Engineer: Which surface of the target does the binder cover? The target is the transcriptional regulator MraZ from Litorivicinus lipolyticus.

Target sequence: MFRGITQVNLDAKGRLAIPTRFRDVIEQRCAQKMVLTVDHRERCLLLYPAPDWATVESQINAMPNHTKAARRLQYMMVGHATDLDLDSAGRIMLPAVLREHARLEKRVVLMGQNSRFEIWSETLWQAKTEAYLADEDDDADADALAGFTL

Starting minibinder, 92 residues: MKLSIEEIARRIYSENRDIAVREALRAYERAKKKGESIDDNDNLAYAVLDALPQEYIENYYEKAKDYVEDYDDFMEKLAKALHRNYLKPLFQ

Computed backbone of the complex, before any changes:
């Protein structure tokens, strides 16, 4: 559904434009209603169409109570979730608390990943990319990729 | 060469008329669905500007630096001029 990277700027009010190529899909899937939350491990934000977030939230709520994994996801992803609408210009307003959590600056990267977007500061996105490229632990990943064609 | 905000708005509209009309109409339809008046904000202009290449807009910013405080001030003034002079009239 969502694919690709787009660099966007935050304006002075903390708004960013959703790329025009996604506007019709978002209208059809969720009538401009989205949910913004945080990733449970990375300093990035996650932006879901409301129906897709409902599925994710239901899965988190169905996890066995009191597990460390369930508590982390509940605290991080459910606890930080904020309902948002696209405005008539096709922009969303990012709450200041969430922008500070993700250390967002003027230049922001919007990365489409199937049913959600990731929102990164450009600086952190570049650092994450470099970290993946520098990772030399190929033996641990060889089994996970067995049978893949890349 | 230095350009006023009003001249930049005129050039952007004339150079990108098809995109500007299309994106302004889409934003107008969204505003109607939300019950918004196009007199209450400059969102038609932001929709148009957001559809244009970022480098293209930045090149015009360089030509207006003497007339604005920073890039955000430039965008606010540009959006207001573009909305008022070229986009709002399309829906009169």
């Amino acid at each position: 559904m969502f694919r690709g990277i787009t660099q966007v700027n935050l304006d002075a009010k903390g708004r960013l434009a959703i790329p025009t190529r996604f506007r019709d899909v978002i209208e059809q899937r969720c009538a401009q209603k989205m949910v913004l939350t945080v990733d449970h491990r990375e300093r990035c934000l996650l932006l879901y169409p409301a129906p897709d977030w409902a599925t994710v939230e239901s899965q988190i709520n169905a996890m066995p109570n009191h597990t460390k994994a369930a508590r982390r996801l509940q605290y991080m992803m459910v606890g930080h979730a904020t309902d948002l609408d696209l405005d008539s210009a096709g922009r969303i307003m990012l709450p200041a608390v969430l922008r500070e959590h993700a250390r967002l600056e003027k230049r922001v990267v919007l990365m489409g990943q199937n049913s959600r977007f990731e929102i990164w500061s450009e600086t952190l996105w570049q650092a994450k990319t470099e970290a993946y490229l520098a990772d030399e632990d190929d033996d641990a990943d060889a089994d996970a990729l067995a049978g893949f064609t890349l | 060469m230095k350009l006023s905000i009003e001249e930049i708005a005129r050039r952007i509209y004339s150079e990108n008329r098809d995109i500007a009309v299309r994106e302004a109409l889409r934003a107008y339809e969204r505003a109607k669905k939300k019950g918004e008046s196009i007199d209450d904000n400059d969102n038609l202009a932001y929709a148009v500007l957001d559809a244009l290449p970022q480098e293209y807009i930045e090149n015009y910013y360089e030509k207006a630096k003497d007339y604005v405080e920073d890039y955000d001030d430039f965008m606010e003034k540009l959006a207001k001029a573009l909305h008022r002079n070229y986009l709002k009239p399309l829906f009169q």

Analyst: It covers a patch of strands and loops, along with the edge of a helix. The binder's first two helices meet the target's loop from L86 to A89, and the second also lies against strand residues A17 and R91. The third and fourth helices reach the target's Q7, A12 and K106. All structures and binding changes here are computed predictions, not experimental observations.

Engineer: With the starting design as the baseline, which direction does binding move with E36Y?

Analyst: Sharply downward, in the prediction. E36 sits in a binder loop and hydrogen bonds to the target's S88. With tyrosine there, the complex has no reliable modelled arrangement. A bulky, neutral ring is probably a poor substitute for the flexible carboxylate.

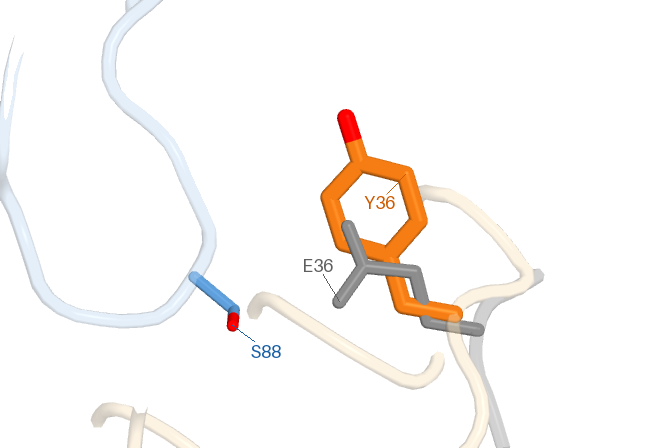
Binder replacement E36Y near the target's S88, with the old side chain gray, the new one orange and target residues blue. Only one of the repeated predictions is pictured each time, with dashes for its possible hydrogen bonds; the discussion ignores those that don't recur across predictions.

Engineer: Does the D50A mutant still hold onto the target as well as before?

Analyst: Yes, about as well, by prediction. In the binder's second helix, D50 rests against the target's A17 and forms a salt bridge with its R91. Alanine only grazes A17, T20 and R23, while the binder's N43 gains a hydrogen bond to R91. The salt bridge appears dispensable, perhaps because that bond compensates. The baseline keeps D50.

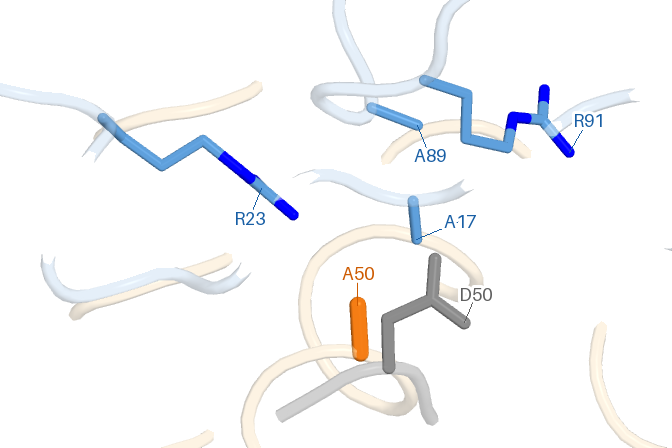
D50A with the target's A17, R23, A89 and R91.

Engineer: Does D72Q enhance binding to the target?

Analyst: No, it greatly reduces predicted binding. D72, in the binder's fourth helix, lies against the target's A12 and pairs with its positively charged K106. The glutamine mutant cannot be placed with confidence. Losing the negative charge is a plausible cause, though the longer side chain may also matter.

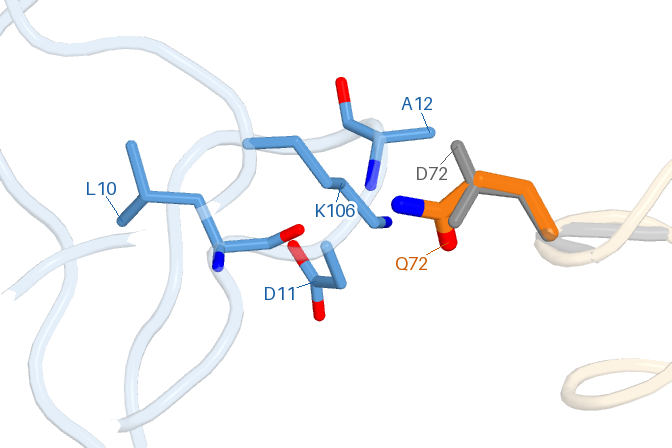
D72Q overlaid on the baseline pose, with the target's D11, A12 and K106.

Engineer: Pick the right word for N43L: stronger or weaker?

Analyst: Weaker, and by a wide predicted margin. From the binder's second helix, N43 hydrogen bonds to the target's S88 and nestles against S88 and A89. Leucine leaves the binding mode uncertain. Its side chain cannot hydrogen bond, and its shape may fit the loop poorly.

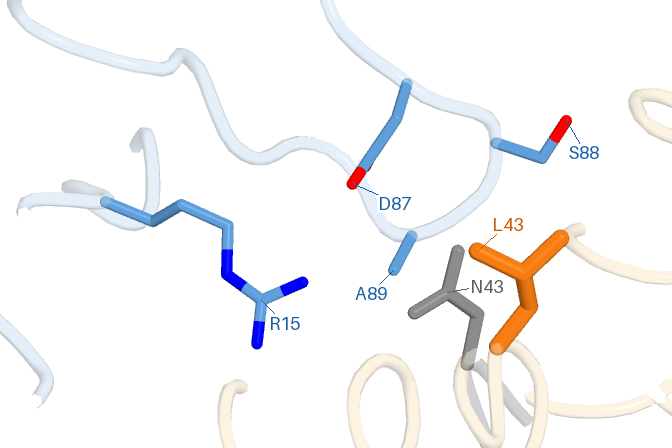
N43L with the target's D87, S88 and A89.

Engineer: If the A47K mutant were made, would it lose its grip?

Analyst: Yes, its grip is expected to loosen greatly. A47, a turn further along that binder helix, sits against the target's A89. No dependable pose emerges with lysine. I infer that a spot suited to a methyl group lacks room for a long, charged chain, especially near the target's positive R91.

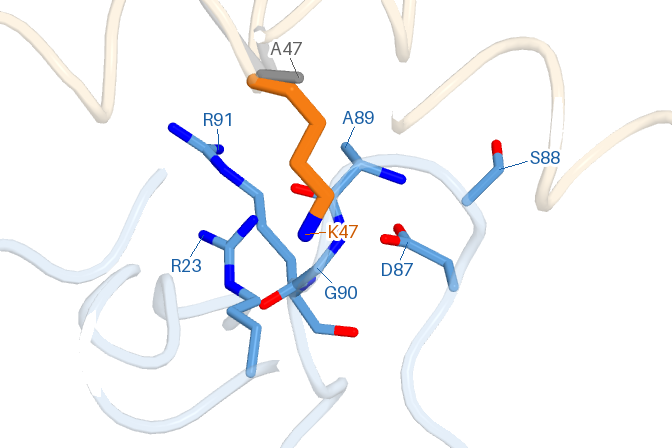
A47K overlaid on the baseline pose, with the target's R23, S88, A89 and R91.

Engineer: Would A27S make the binder better?

Analyst: Probably, yes: predicted binding improves. A27, in the binder's first helix, only brushes the target's S88. Serine adds a hydroxyl that hydrogen bonds to the backbone of S88, which seems to turn a marginal contact into a useful one with little added bulk. The baseline now includes A27S.

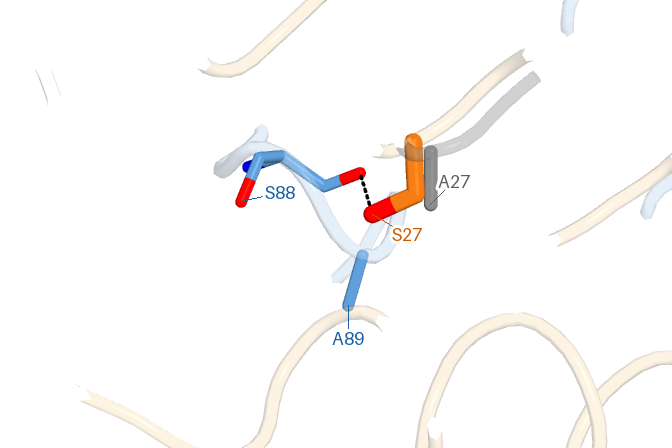
A27S with the target's S88 and A89.

Engineer: Which way does binding move with Q54K?

Analyst: Steeply downward, as computed. Q54, in the binder's third helix, hydrogen bonds to Q7 on a target strand. Lysine bonds to the backbone of Q7 instead. Since a bond survives, the contacts alone don't explain so large a drop, though the neutral amide may simply be a better partner there.

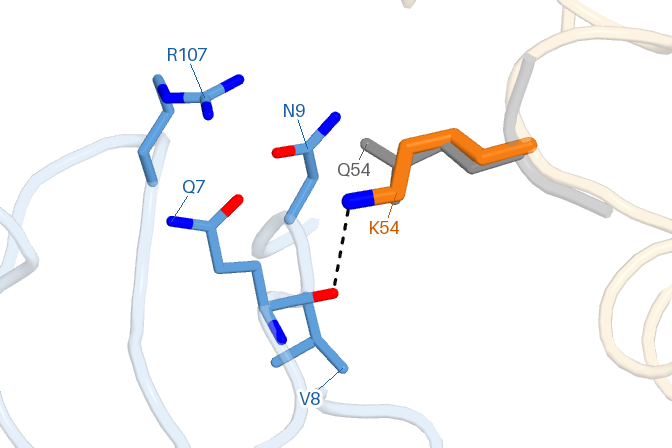
Q54K with the target's Q7, V8, N9 and R107.

Engineer: Does the Y46F mutant hold on as well as the baseline?

Analyst: Yes, its predicted hold is about the same. Y46, in the binder's second helix, lies against the target's R91, and phenylalanine does too, suggesting that the hydroxyl contributes little. Elsewhere, the binder's D72 gains a hydrogen bond to the backbone of the target's A12. The binder's E76 forms a salt bridge with the target's R15 but also approaches the like-charged D11. The baseline keeps Y46.

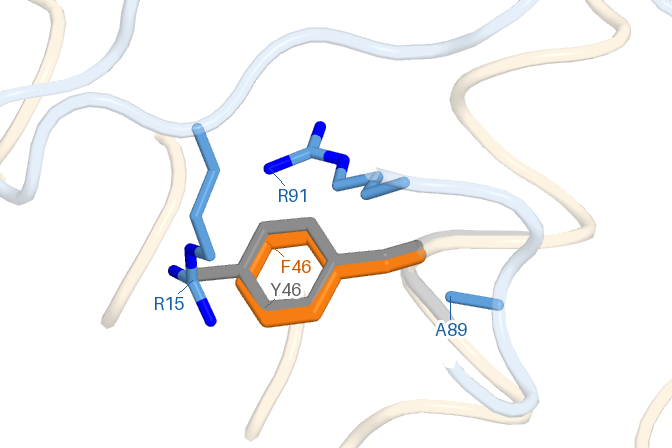
Y46F with the target's R15, A89 and R91.

Engineer: Does A51S enhance binding?

Analyst: No, predicted binding is essentially unaltered. Alanine and serine both make only glancing contact with the target's T20 from this spot in the binder's second helix, and the hydroxyl finds no partner on the target. A salt bridge appears between the binder's K34 and the target's D85, without evident benefit. A51 stays.

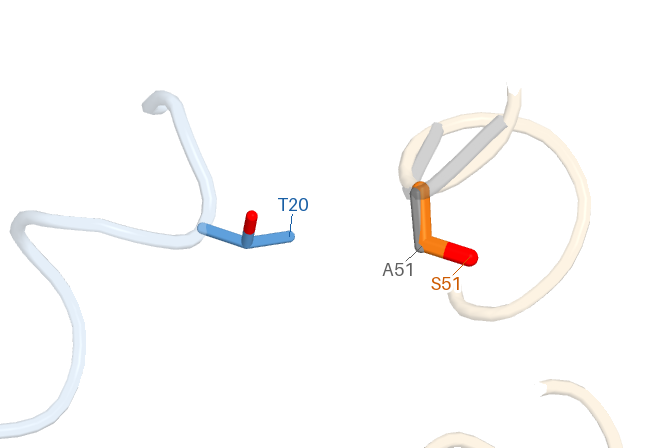
A51S with the target's T20.

Engineer: Is binding stronger or weaker with N43Q?

Analyst: Much weaker, according to the prediction. The binder's N43 bonds to the target's S88 and fits against S88 and A89, whereas glutamine gives no trustworthy pose. It keeps the amide but adds a methylene, so polarity alone seems insufficient and length probably matters.

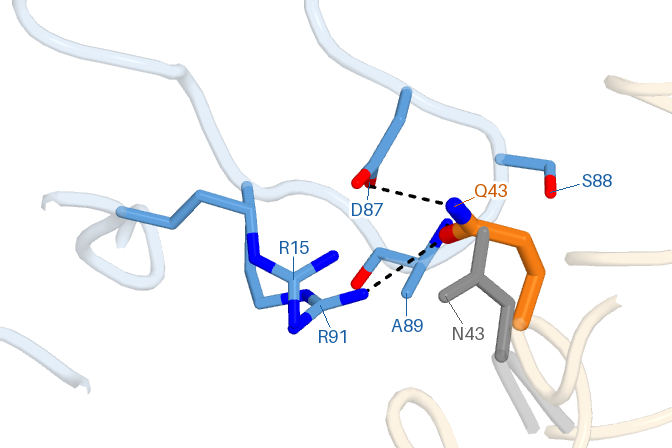
N43Q with the target's S88, A89 and R91.

Engineer: Would the Q54N mutant lose its grip?

Analyst: Yes, its modelled grip loosens, though less than with lysine. The binder's Q54 hydrogen bonds to the target's Q7, which the shorter asparagine scarcely reaches. The salt bridge from the binder's K34 to the target's D85 appears again but doesn't make up the loss. Together, these replacements suggest that the position needs both glutamine's amide and its reach.

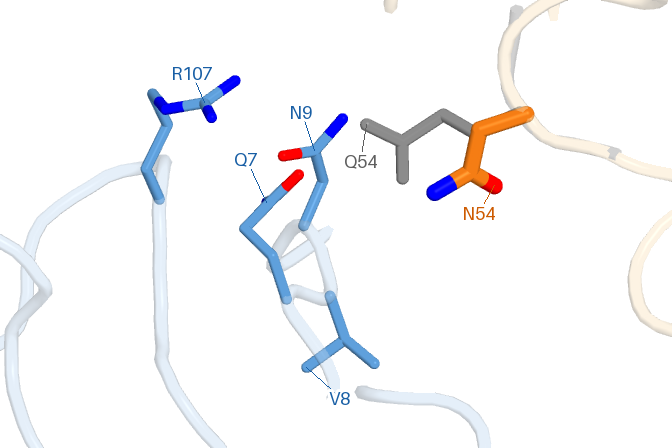
Q54N with the target's Q7, V8, N9 and R107.

Engineer: Would N43R make the binder better?

Analyst: Probably not; it looks far worse in the prediction. Asparagine's close fit and hydrogen bond at the target's S88 give way to an uncertain complex. Leucine, glutamine and arginine differ in chemistry, but all are larger than asparagine, which points to a snug site for a compact polar group.

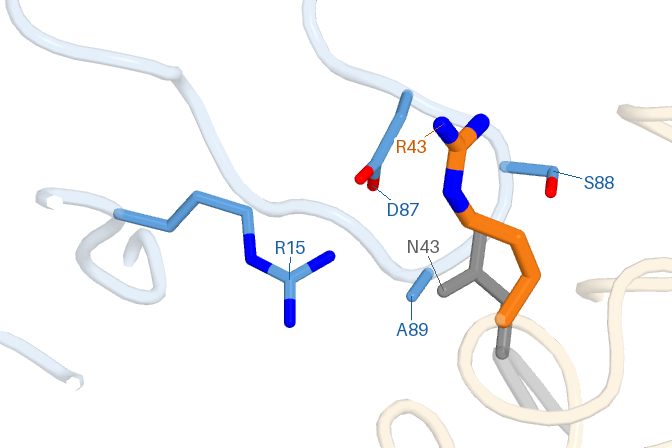
N43R with the target's R15, D87, S88 and A89.

Engineer: Where does binding go with D50Y?

Analyst: Upward, as predicted for this mutant. In the current baseline, the binder's D50 rests on the target's A17 without a salt bridge to R91. Tyrosine lies against both A17 and R91. The binder's N43 also gains a hydrogen bond to R91, and its D72 trades packing against the target's A12 for a bond to that residue's backbone.

Those hydrogen bonds also appear with D50A and Y46F, respectively, with no predicted gain. The ring is therefore the likelier cause, since aromatic faces pack well against arginine and alanine. D50Y joins A27S in the baseline.

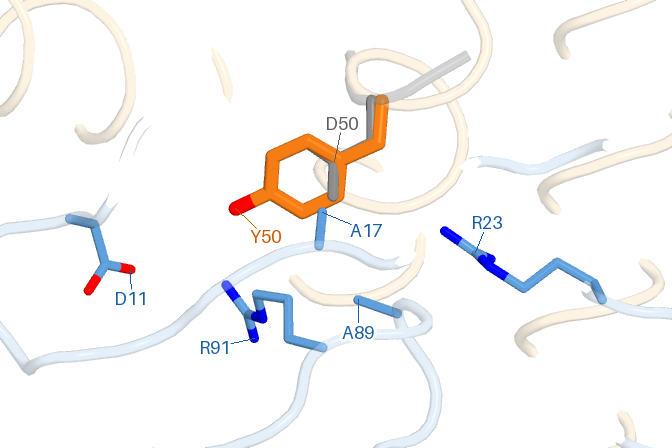
D50Y with the target's A17, R23, A89 and R91.

Engineer: Does the K34M mutant still hold on as well as before?

Analyst: Yes, just about as well in the modelled complex. K34, in the binder's first helix, hydrogen bonds to the backbone of the target's L86 and lies along D87. Methionine gives up the bond but packs against D87 and S88. The extra packing may offset the loss, and the charge seems optional. The baseline keeps K34.

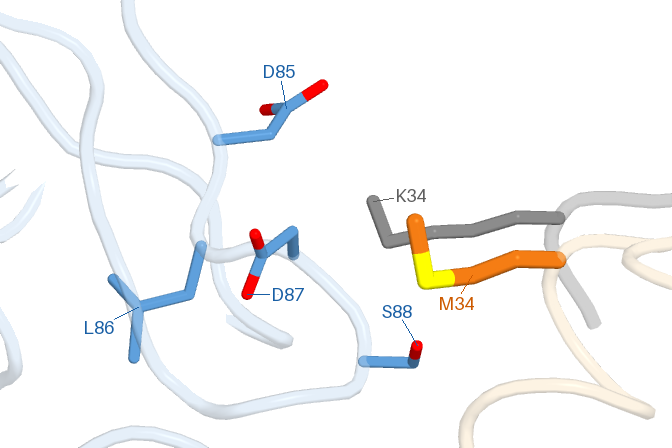
K34M with the target's D85, L86, D87 and S88.

Engineer: Does E36N enhance binding?

Analyst: No, it reduces computed binding sharply. The binder's E36 hydrogen bonds to the target's S88, but asparagine keeps no stable contact with the target. The binder's K34 also stops packing against the target's D87. With both a large ring and a short amide faring badly, this loop position appears to need glutamate's reach, its charge, or both.

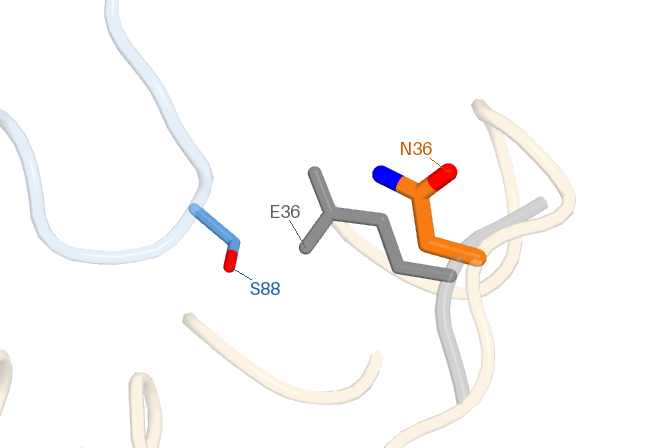
E36N with the target's S88.

Engineer: Which design comes out best overall?

Analyst: The A27S/D50Y mutant, which has a confidently modelled interface and better predicted binding than the starting design.

Final sequence: MKLSIEEIARRIYSENRDIAVREALRSYERAKKKGESIDDNDNLAYAVLYALPQEYIENYYEKAKDYVEDYDDFMEKLAKALHRNYLKPLFQ

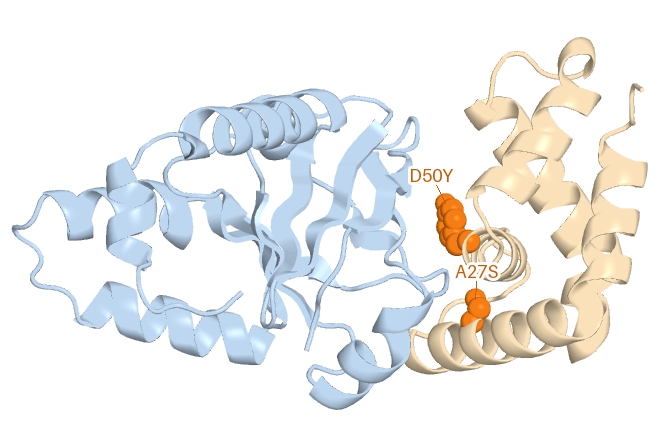
The whole final complex, with the target pale blue, the binder pale orange and the side chains changed by A27S/D50Y as orange spheres.

Engineer: So what does this target want from a binder?

Analyst: The predictions favor precisely sized hydrogen-bonding groups around the target's S88: serine at binder position 27, glutamate at 36 and asparagine at 43, with a small alanine at 47 against the target's A89. They also favor aromatic packing on the target's R91, from tyrosine at binder position 50 and either tyrosine or phenylalanine at 46. Further out, the binder's Q54 suits the target's Q7, and its acidic D72 suits K106.

Binder positions 34 and 51 tolerate the replacements tried. The binder's R26 and K33 form salt bridges with the target's D24 and E27, but their importance is untested. The changes to avoid, on these predictions, are larger side chains at binder positions 43 and 47, neutral replacements for E36 or D72, and a shorter or positively charged side chain at 54.